The surface that this minibinder covers on bacterial Archease is a stretch of helix with neighboring loop and strand residues, mixing aromatic and charged side chains. Structures and binding effects alike are computed predictions, with no experimental measurement behind them.

Target sequence: MRYRYIDHTSDLGVEIYGQNLEALFANSLFAIFDNILDLNTVAIKETRKIELSGSTTEDLLMDWLRELVFIFATQFFIAKQVDQIVIKDNKLSAQISGERFDAARHKIKIEIKTPTYYMFKIDQTDKGYQATVVFDV

Starting binder: MRRYRRRDYTPEEQYLMDFGFKFADHIYDYYQYKRNKRGNDSEITEEELRELLRERYPPLKEVFPGFPRELFEEFIDLFIENL

Predicted structure:
């Protein structure tokens, strides 16, 4: 299970899982774009590189989520998968792949405005990591 | 979000303007967030914001081919006036 819903309101709340930090971040990307549209309609045509640094792991995750929302909102890039991701010393280097939005092939399910700090956290568990994120939609 | 109108817009123009406000909100929020993270608590200037918005017109035009440059410039002015 990559993520599950926790939302009882008009906002989008998710609980995201990963056996390590890299898996947690990759599954958070999946949670975003799986909610934006049907990923089965998305082909792999282009890549993007993301380089981030933060003061904490939670800082880094927030930066990651904001970056993904930003590239969709302003470049119209739909990220289908994480090709490579390395997280070390609060630095992230990743390559993601997908394609740009095409109104003839893609139907937007929801619009995400921003991840929020409401209930935002990362917990370490026996199975790895769990993150709670609420998005303003 | 409050909108000021400079003239009457067609329904298509109004649709494009509404999308433009969402587009610009993302740009403003992202770059303001990045400034704050670098220790700069000052607000992004109007000149910086105009530049950021204009830089992103080509990809916006690709998705909305019917979004004329003149309407986009009107949109920029309205967005800044509503900040």
């Amino acid at each position: 299970m990559r993520y599950r819903y926790i939302d009882h309101t008009s906002d989008l709340g998710v609980e995201i899982y990963g056996q390590n930090l890299e898996a947690l971040f990759a599954n958070s990307l999946f949670a975003i774009f799986d909610n934006i549209l049907d990923l089965n309609t998305v082909a792999i045509k282009e890549t993007r590189k993301i380089e981030l640094s933060g003061s904490t792991t939670e800082d880094l995750l927030m930066d990651w989520l904001r970056e993904l929302v930003f590239i969709f909102a302003t470049q119209f890039f739909i990220a289908k998968q994480v090709d490579q991701i390395v997280i070390k010393d609060n630095k992230l280097s990743a390559q993601i792949s997908g394609e740009r939005f095409d109104a003839a092939r893609h139907k937007i399910k929801i619009e995400i405005k921003t991840p929020t700090y409401y209930m935002f956290k990362i917990d370490q568990t026996d199975k790895g990591y769990q993150a709670t994120v609420v998005f303003d939609v | 979000m409050r909108r000021y109108r400079r003239r009457d817009y067609t329904p298509e123009e109004q649709y494009l303007m509404d999308f433009g406000f969402k587009f610009a909100d993302h740009i403003y929020d992202y770059y303001q967030y990045k400034r704050n993270k670098r220790g700069n608590d000052s607000e992004i200037t109007e000149e910086e914001l105009r530049e950021l918005l204009r830089e992103r017109y080509p990809p916006l035009k690709e998705v909305f081919p019917g979004f004329p440059r003149e309407l986009f410039e009107e949109f920029i002015d309205l967005f800044i006036e509503n900040l």

Each trial makes replacements in the parent sequence, the best binder so far, and is compared with it.

What does Tyr33→Pro/Glu62→Arg do, given that Tyr33 hydrogen-bonds to target Asp63 and Glu62 forms a salt bridge with target Arg100? The variant ranks worse. Pro33 makes no lasting contact and may distort the first helix, while Arg62 puts two positive charges together. Either could be responsible.

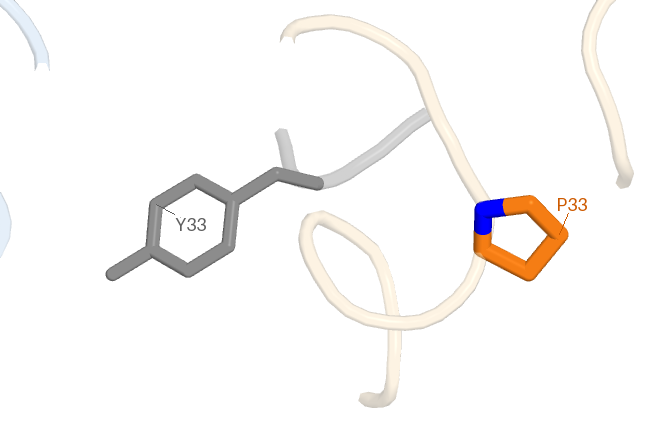
Tyr33→Pro, with the old binder overlaid on the new pose, the old side chain gray and the new orange; target residues, blue in these close-ups, are too distant to appear here. Only one of the repeated predictions is pictured each time, with dashes for its possible hydrogen bonds; some don't hold up in repeat predictions, and the text doesn't count them.

How does Tyr33→Gln/Lys37→Glu fare, when both old residues engage target Asp63, Lys37 through a salt bridge? Predicted affinity decreases sharply. No reliable pose emerges, so the new contacts are unknown, though removing a ring and bringing an acid toward Asp63 are plausible costs.

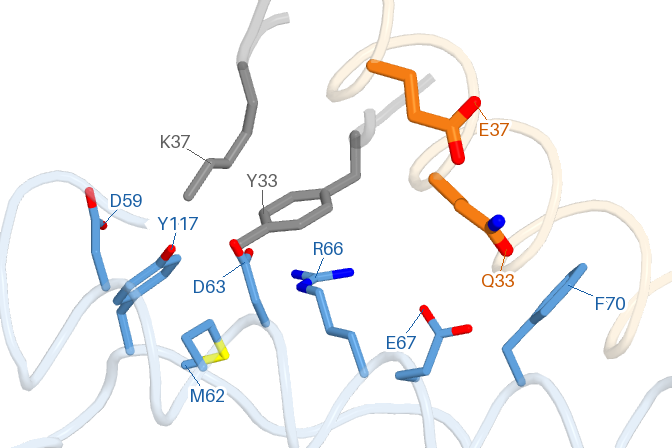
Tyr33→Gln/Lys37→Glu overlaid on the parent's pose, near target Asp63, Arg66 and Glu67.

Binder His26 rests on target Ala73 and Lys113, hydrogen-bonding to the latter's backbone. What follows from His26→Leu/Lys37→Gln, which also changes Asp63's charged partner? The effect is predicted to be strongly deleterious. The binder again cannot be placed with confidence. This trial and the previous one both remove Lys37, which suggests, without proving, that its charge matters.

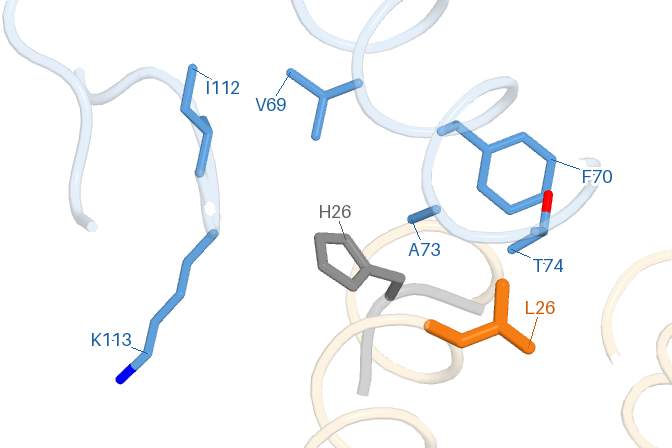
His26→Leu overlaid on the parent's pose, near target Val69, Ala73 and Lys113.

Binder Tyr28 has no stable target contact, and Pro59, in the second helix, lies against target Phe76. Where does Tyr28→Phe/Pro59→Asn rank? It ranks better and becomes the parent sequence. Asn59 keeps the Phe76 contact and adds a hydrogen bond to the backbone of target Thr74, which proline cannot donate. That is the likelier cause, since Phe28 stays off the interface, but neither replacement is tested alone.

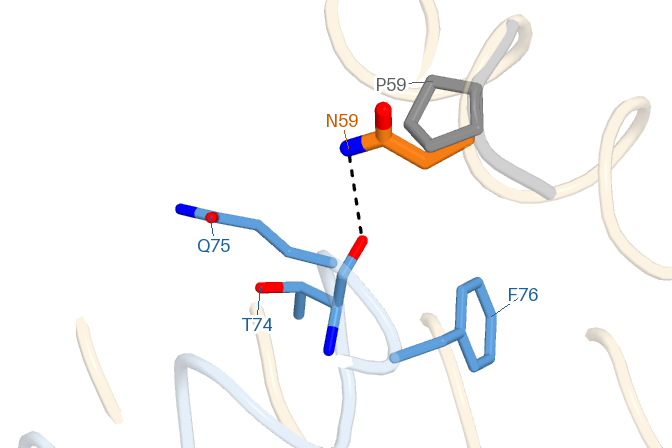
Pro59→Asn beside target Thr74, Gln75 and Phe76.

What about Phe23→Arg/Asp25→Glu, where Phe23 sits against target Thr74 and Phe76, and Asp25 has no regular partner? The predicted effect is strongly negative. Arg23 nevertheless touches Phe76, bonds to the backbone of target Ala73 and pairs with target Glu111, while Glu25 stays free. Apart from the lost Thr74 contact, little here explains the drop.

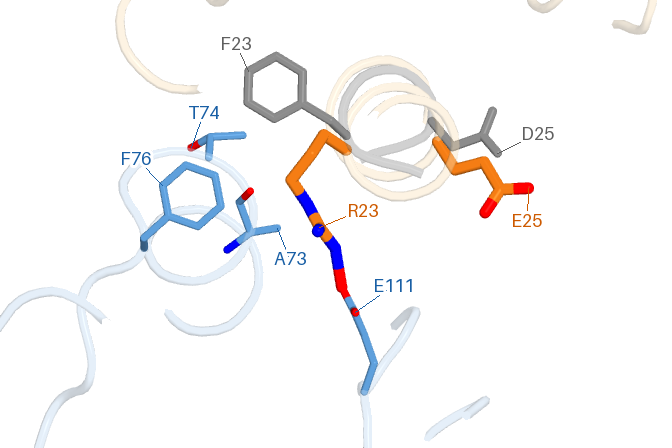
Phe23→Arg/Asp25→Glu with target Ala73, Thr74, Phe76 and Glu111.

Binder Tyr30 and Tyr31 both lean on target Phe70, and Tyr30 hydrogen-bonds to target Glu67. How does Tyr30→Phe/Tyr31→Leu compare? It is predicted to weaken binding greatly. Phe30 still packs but lacks the hydroxyl for Glu67, and Leu31 loses Phe70. These losses apparently outweigh small packing gains in the second helix.

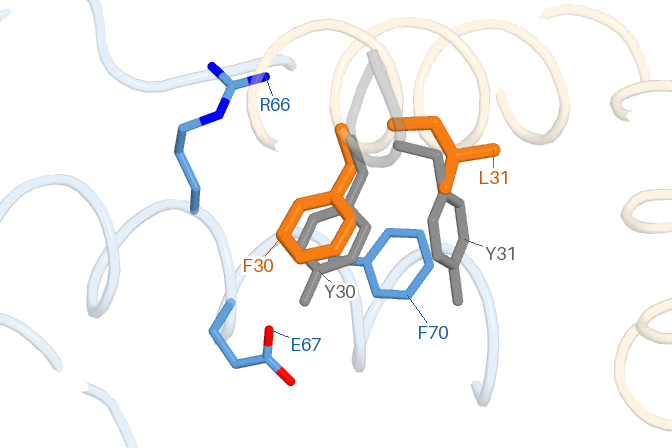
Tyr30→Phe/Tyr31→Leu with target Arg66, Glu67 and Phe70.

What happens with Phe19→Ala/Asn59→Asp, replacing two residues that touch target Phe76? Predicted affinity decreases. Ala19 no longer reaches the target, and Asp59 only grazes Thr74, its carboxylate unable to donate a hydrogen bond. Binder Phe23 also leaves Phe76, so poorer coverage of that ring is a likely cause.

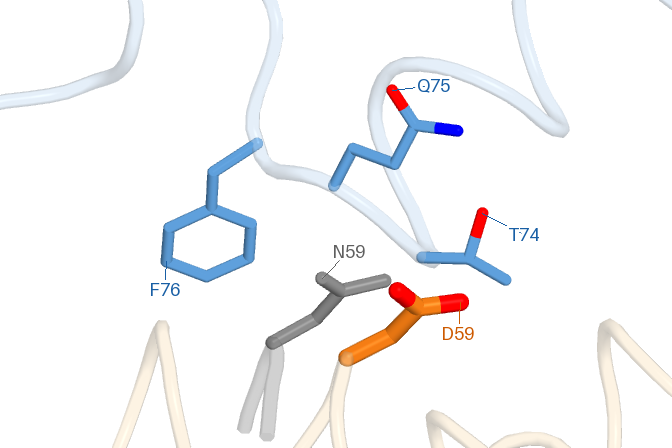
Asn59→Asp beside target Thr74, Gln75 and Phe76.

What does Phe23→Arg/His26→Val bring, with Phe23 on target Thr74 and Phe76, and His26 on target Ala73 and Lys113? This pair is predicted to be beneficial and is carried forward. Arg23 lies along Ala73 and Phe76 and takes over the salt bridge to target Glu111 from binder Lys22. Val26 adds target Val69 to its contacts, and binder Phe19 reaches target Phe101 and Ile108. Since Arg23 fared badly alongside His26 and Glu25, its value seems to depend on its neighbors; compact valine may let it settle.

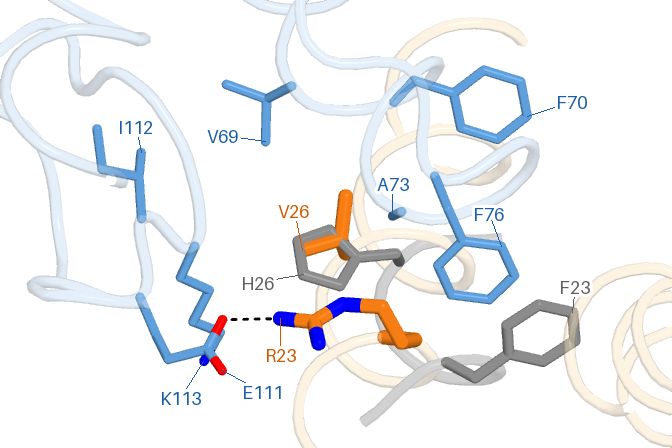
Phe23→Arg/His26→Val among target Val69, Ala73, Phe76, Glu111 and Lys113.

With Arg23 now paired to target Glu111 and Asp25 just brushing target Lys113, how does Arg23→His/Asp25→Lys do? It ranks much worse. His23 packs and bonds to the backbone of target Ala73, but the salt bridge disappears, and binder Phe19 leaves target Phe101 and Ile108. Lys25 near Lys113 may add repulsion.

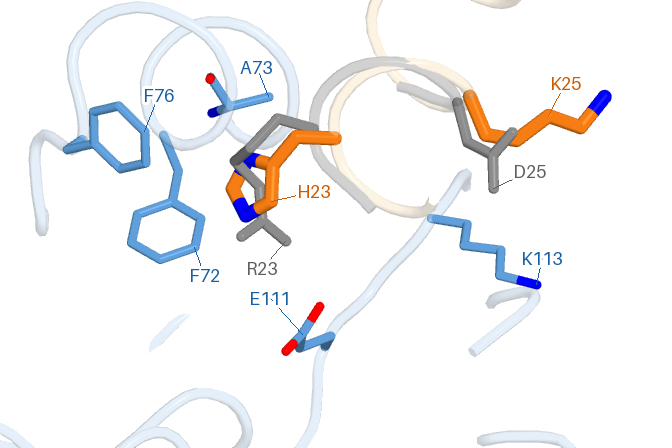
Arg23→His/Asp25→Lys with target Phe72, Ala73, Phe76, Glu111 and Lys113.

Binder Arg56 rests on target Thr74. What comes of Arg23→Glu/Arg56→Ile, which also reverses the charge facing target Glu111? The predicted effect is negative. Ile56 keeps the Thr74 contact, so suspicion falls on Glu23, which sits near a like charge and loses target Phe76. Binder Phe19 again slips off target Phe101 and Ile108.

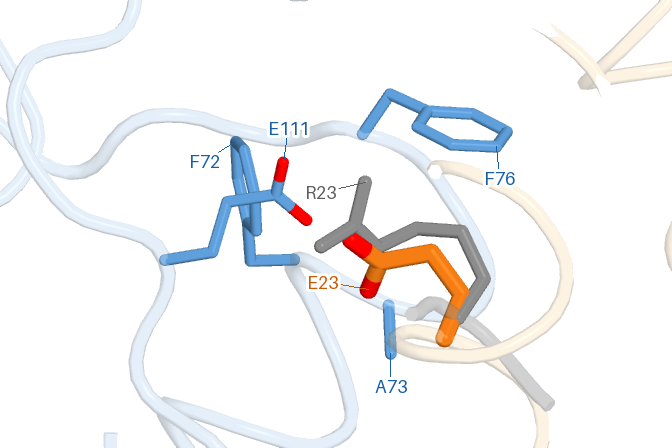
Arg23→Glu with target Phe72, Ala73, Phe76 and Glu111.

Binder Asp29 skims target Arg66 and Thr114, while Arg56 touches target Thr74. What is the effect of Asp29→Gln/Arg56→Gln? It is predicted to be neutral, and the parent sequence stays. Both glutamines keep the old contacts, suggesting that neither charge contributes much.

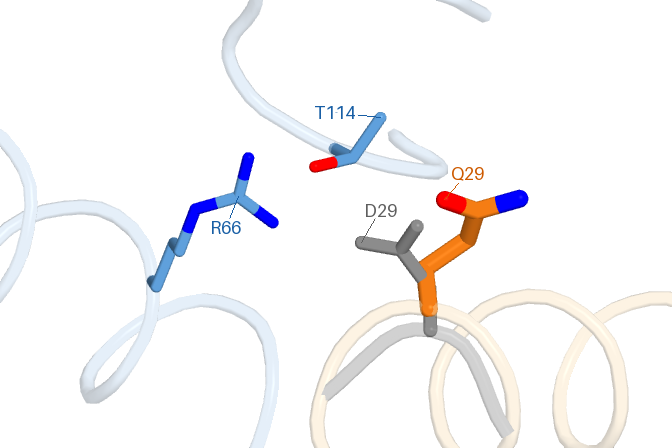
Asp29→Gln beside target Arg66 and Thr114.

How does Asp25→Glu/Leu53→Ile/Arg56→Ala fare, given that Asp25 grazes target Lys113, Leu53 has no steady partner and Arg56 meets target Thr74? Predicted affinity increases, making this the new parent sequence. The longer Glu25 packs against Lys113, and binder Arg23 gains a hydrogen bond to the backbone of target Ala73. Ile53 and Ala56 make no lasting contact. The gains may explain the result, though no single replacement can be credited.

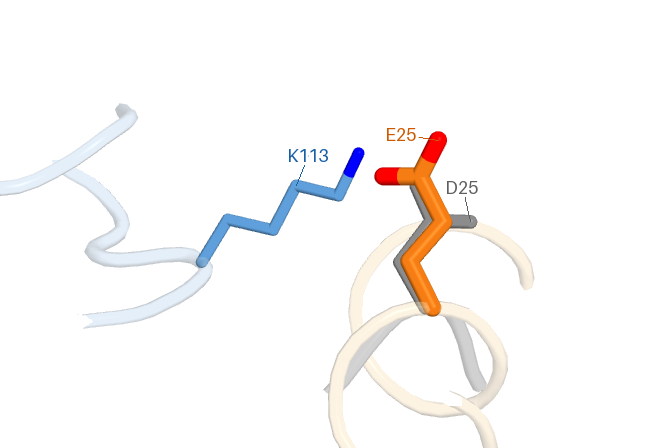
Asp25→Glu beside target Lys113.

Binder Phe21 is off the interface, Lys22 lies against target Glu111, and Phe64, in a loop, hardly reaches target Ala103. What does Phe21→Leu/Lys22→Ile/Phe64→Tyr change? The ranking is about the same, so it is not adopted. Ile22 touches Glu111 and target Lys113, while the other two remain peripheral. With Arg23 supplying the salt bridge, Lys22's charge appears dispensable.

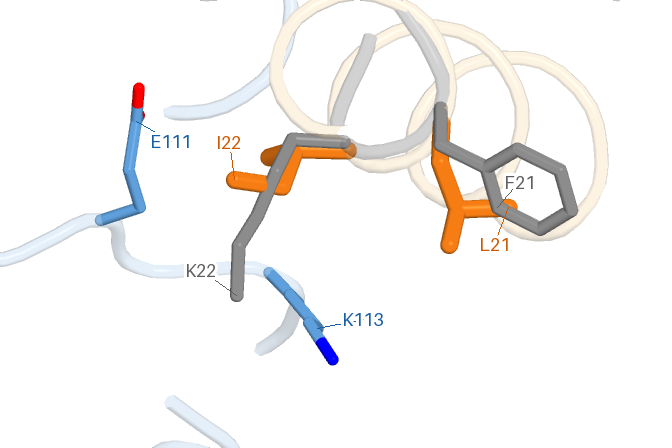
Phe21→Leu/Lys22→Ile with target Glu111 and Lys113.

Binder Lys34 and Lys37 form salt bridges with target Glu67 and Asp63, respectively. Where does Lys34→Ile/Lys37→Tyr land? It is predicted to weaken binding. Ile34 loses contact, and Tyr37 hydrogen-bonds to target Asp59 instead, probably a poor exchange for two charge pairs on this acidic patch.

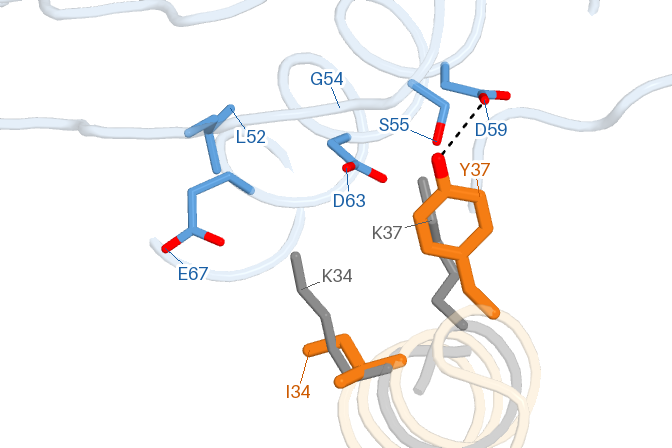
Lys34→Ile/Lys37→Tyr near target Asp59, Asp63 and Glu67.

What results from Tyr30→Asp/Asn59→Gln, when Tyr30 spans target Arg66, Glu67 and Phe70, and Asn59 bonds to target Thr74 and Arg100? The variant ranks worse. Asp30 retains only Phe70, both nearby binder tyrosines lose contacts, and Gln59 keeps Arg100 but misses the Thr74 backbone. New bonds from binder Asp29 to target Arg66 and Thr114 apparently cannot compensate.

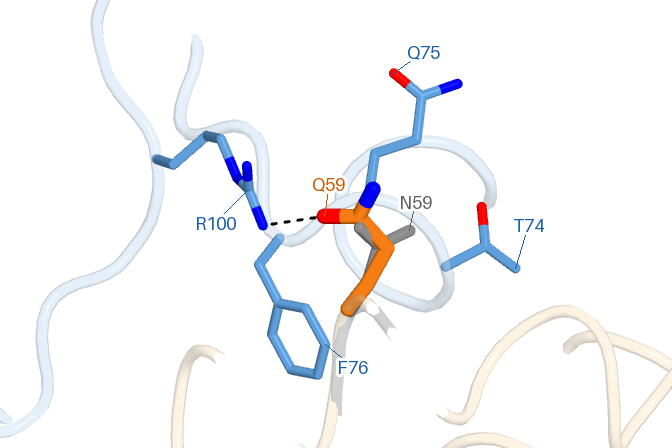
Asn59→Gln with target Thr74, Gln75, Phe76 and Arg100.

Binder Tyr33 covers target Met62, Asp63 and Arg66, while Phe64 is at the fringe by target Ala103. How does Tyr33→Leu/Phe64→Ile compare? The change is predicted to be deleterious. Leu33 touches only Arg66 and cannot hydrogen-bond to Asp63, which probably matters more than Ile64 losing a marginal contact.

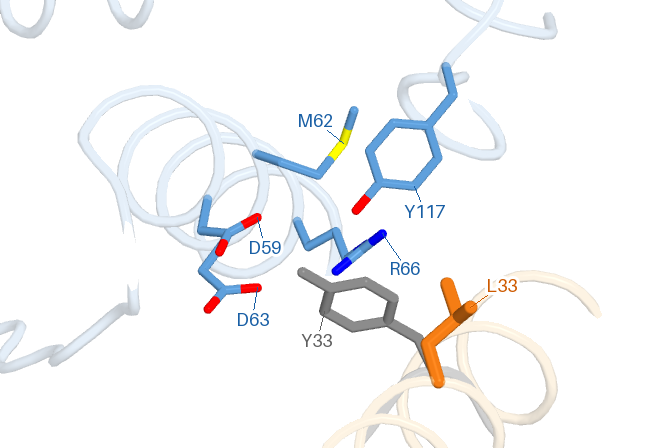
Tyr33→Leu near target Met62, Asp63 and Arg66.

What does Tyr30→Ala/Tyr33→Phe/Glu62→Tyr do to residues that bond to target Glu67, Asp63 and Arg100, respectively? Predicted affinity decreases steeply. Ala30 touches only target Phe70, Phe33 lies on target Arg66 and Tyr117, and Tyr62 merely rests against Arg100. Both hydrogen bonds and the salt bridge are gone, and the losses probably add up.

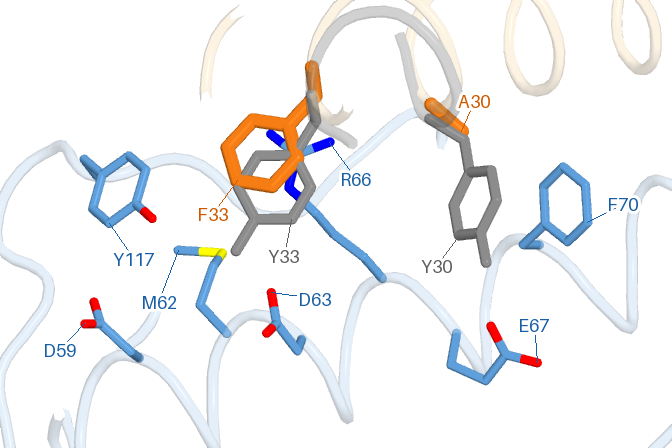
Tyr30→Ala/Tyr33→Phe near target Asp63, Arg66, Glu67, Phe70 and Tyr117.

Binder Met1 has no regular target contact, and Asp29 brushes target Arg66, Lys113 and Thr114. What is the effect of Met1→Arg/Asp29→Asn? It is predicted to be neutral, and the parent sequence stands. Arg1 stays free and Asn29 settles against Thr114, consistent with two tolerant positions.

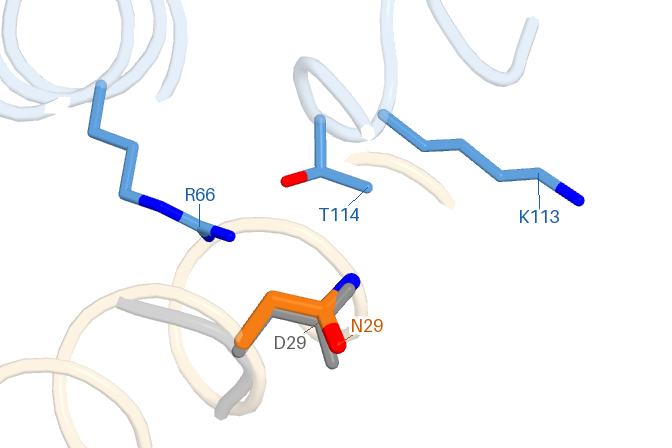
Asp29→Asn with target Arg66, Lys113 and Thr114.

The best design carries Phe23→Arg/Asp25→Glu/His26→Val/Tyr28→Phe/Leu53→Ile/Arg56→Ala/Pro59→Asn. It ranks far better than the starting binder, with a confidently predicted interface.

Final binder: MRRYRRRDYTPEEQYLMDFGFKRAEVIFDYYQYKRNKRGNDSEITEEELRELIREAYPNLKEVFPGFPRELFEEFIDLFIENL

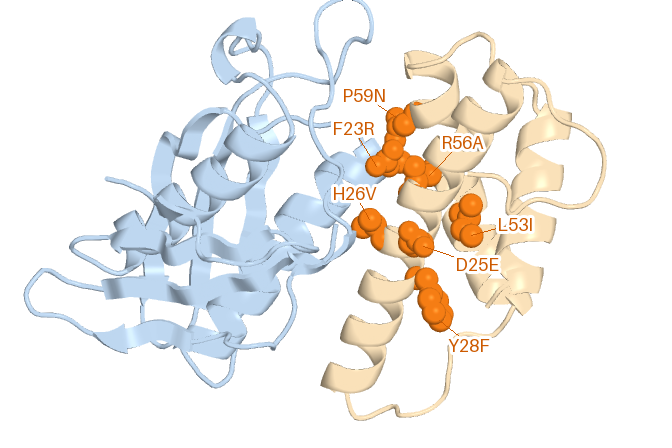
The whole final complex, with the target pale blue, the binder pale orange and side chains that differ from the start as orange spheres.

On the target's acidic helical patch, the predictions favor binder tyrosines at 30 and 33, which combine packing with hydrogen bonds to target Glu67 and Asp63, and lysines at 34 and 37 to pair with the same acids. Binder Tyr31 helps cover target Phe70. Around target Phe76, they favor nonpolar binder residues at 19, 60 and 63, with Asn59 bonding to the target backbone and Glu62 facing target Arg100. Near target Ala73, Glu111 and Lys113, they favor binder Arg23 together with a compact Val26, and accommodate Glu25.

Binder positions 22, 29 and 56 appear more forgiving. Although the replacements were always tested in groups, the predictions argue against setting like charges together, stripping the interface tyrosines of their rings or hydroxyls, and uncovering target Phe76.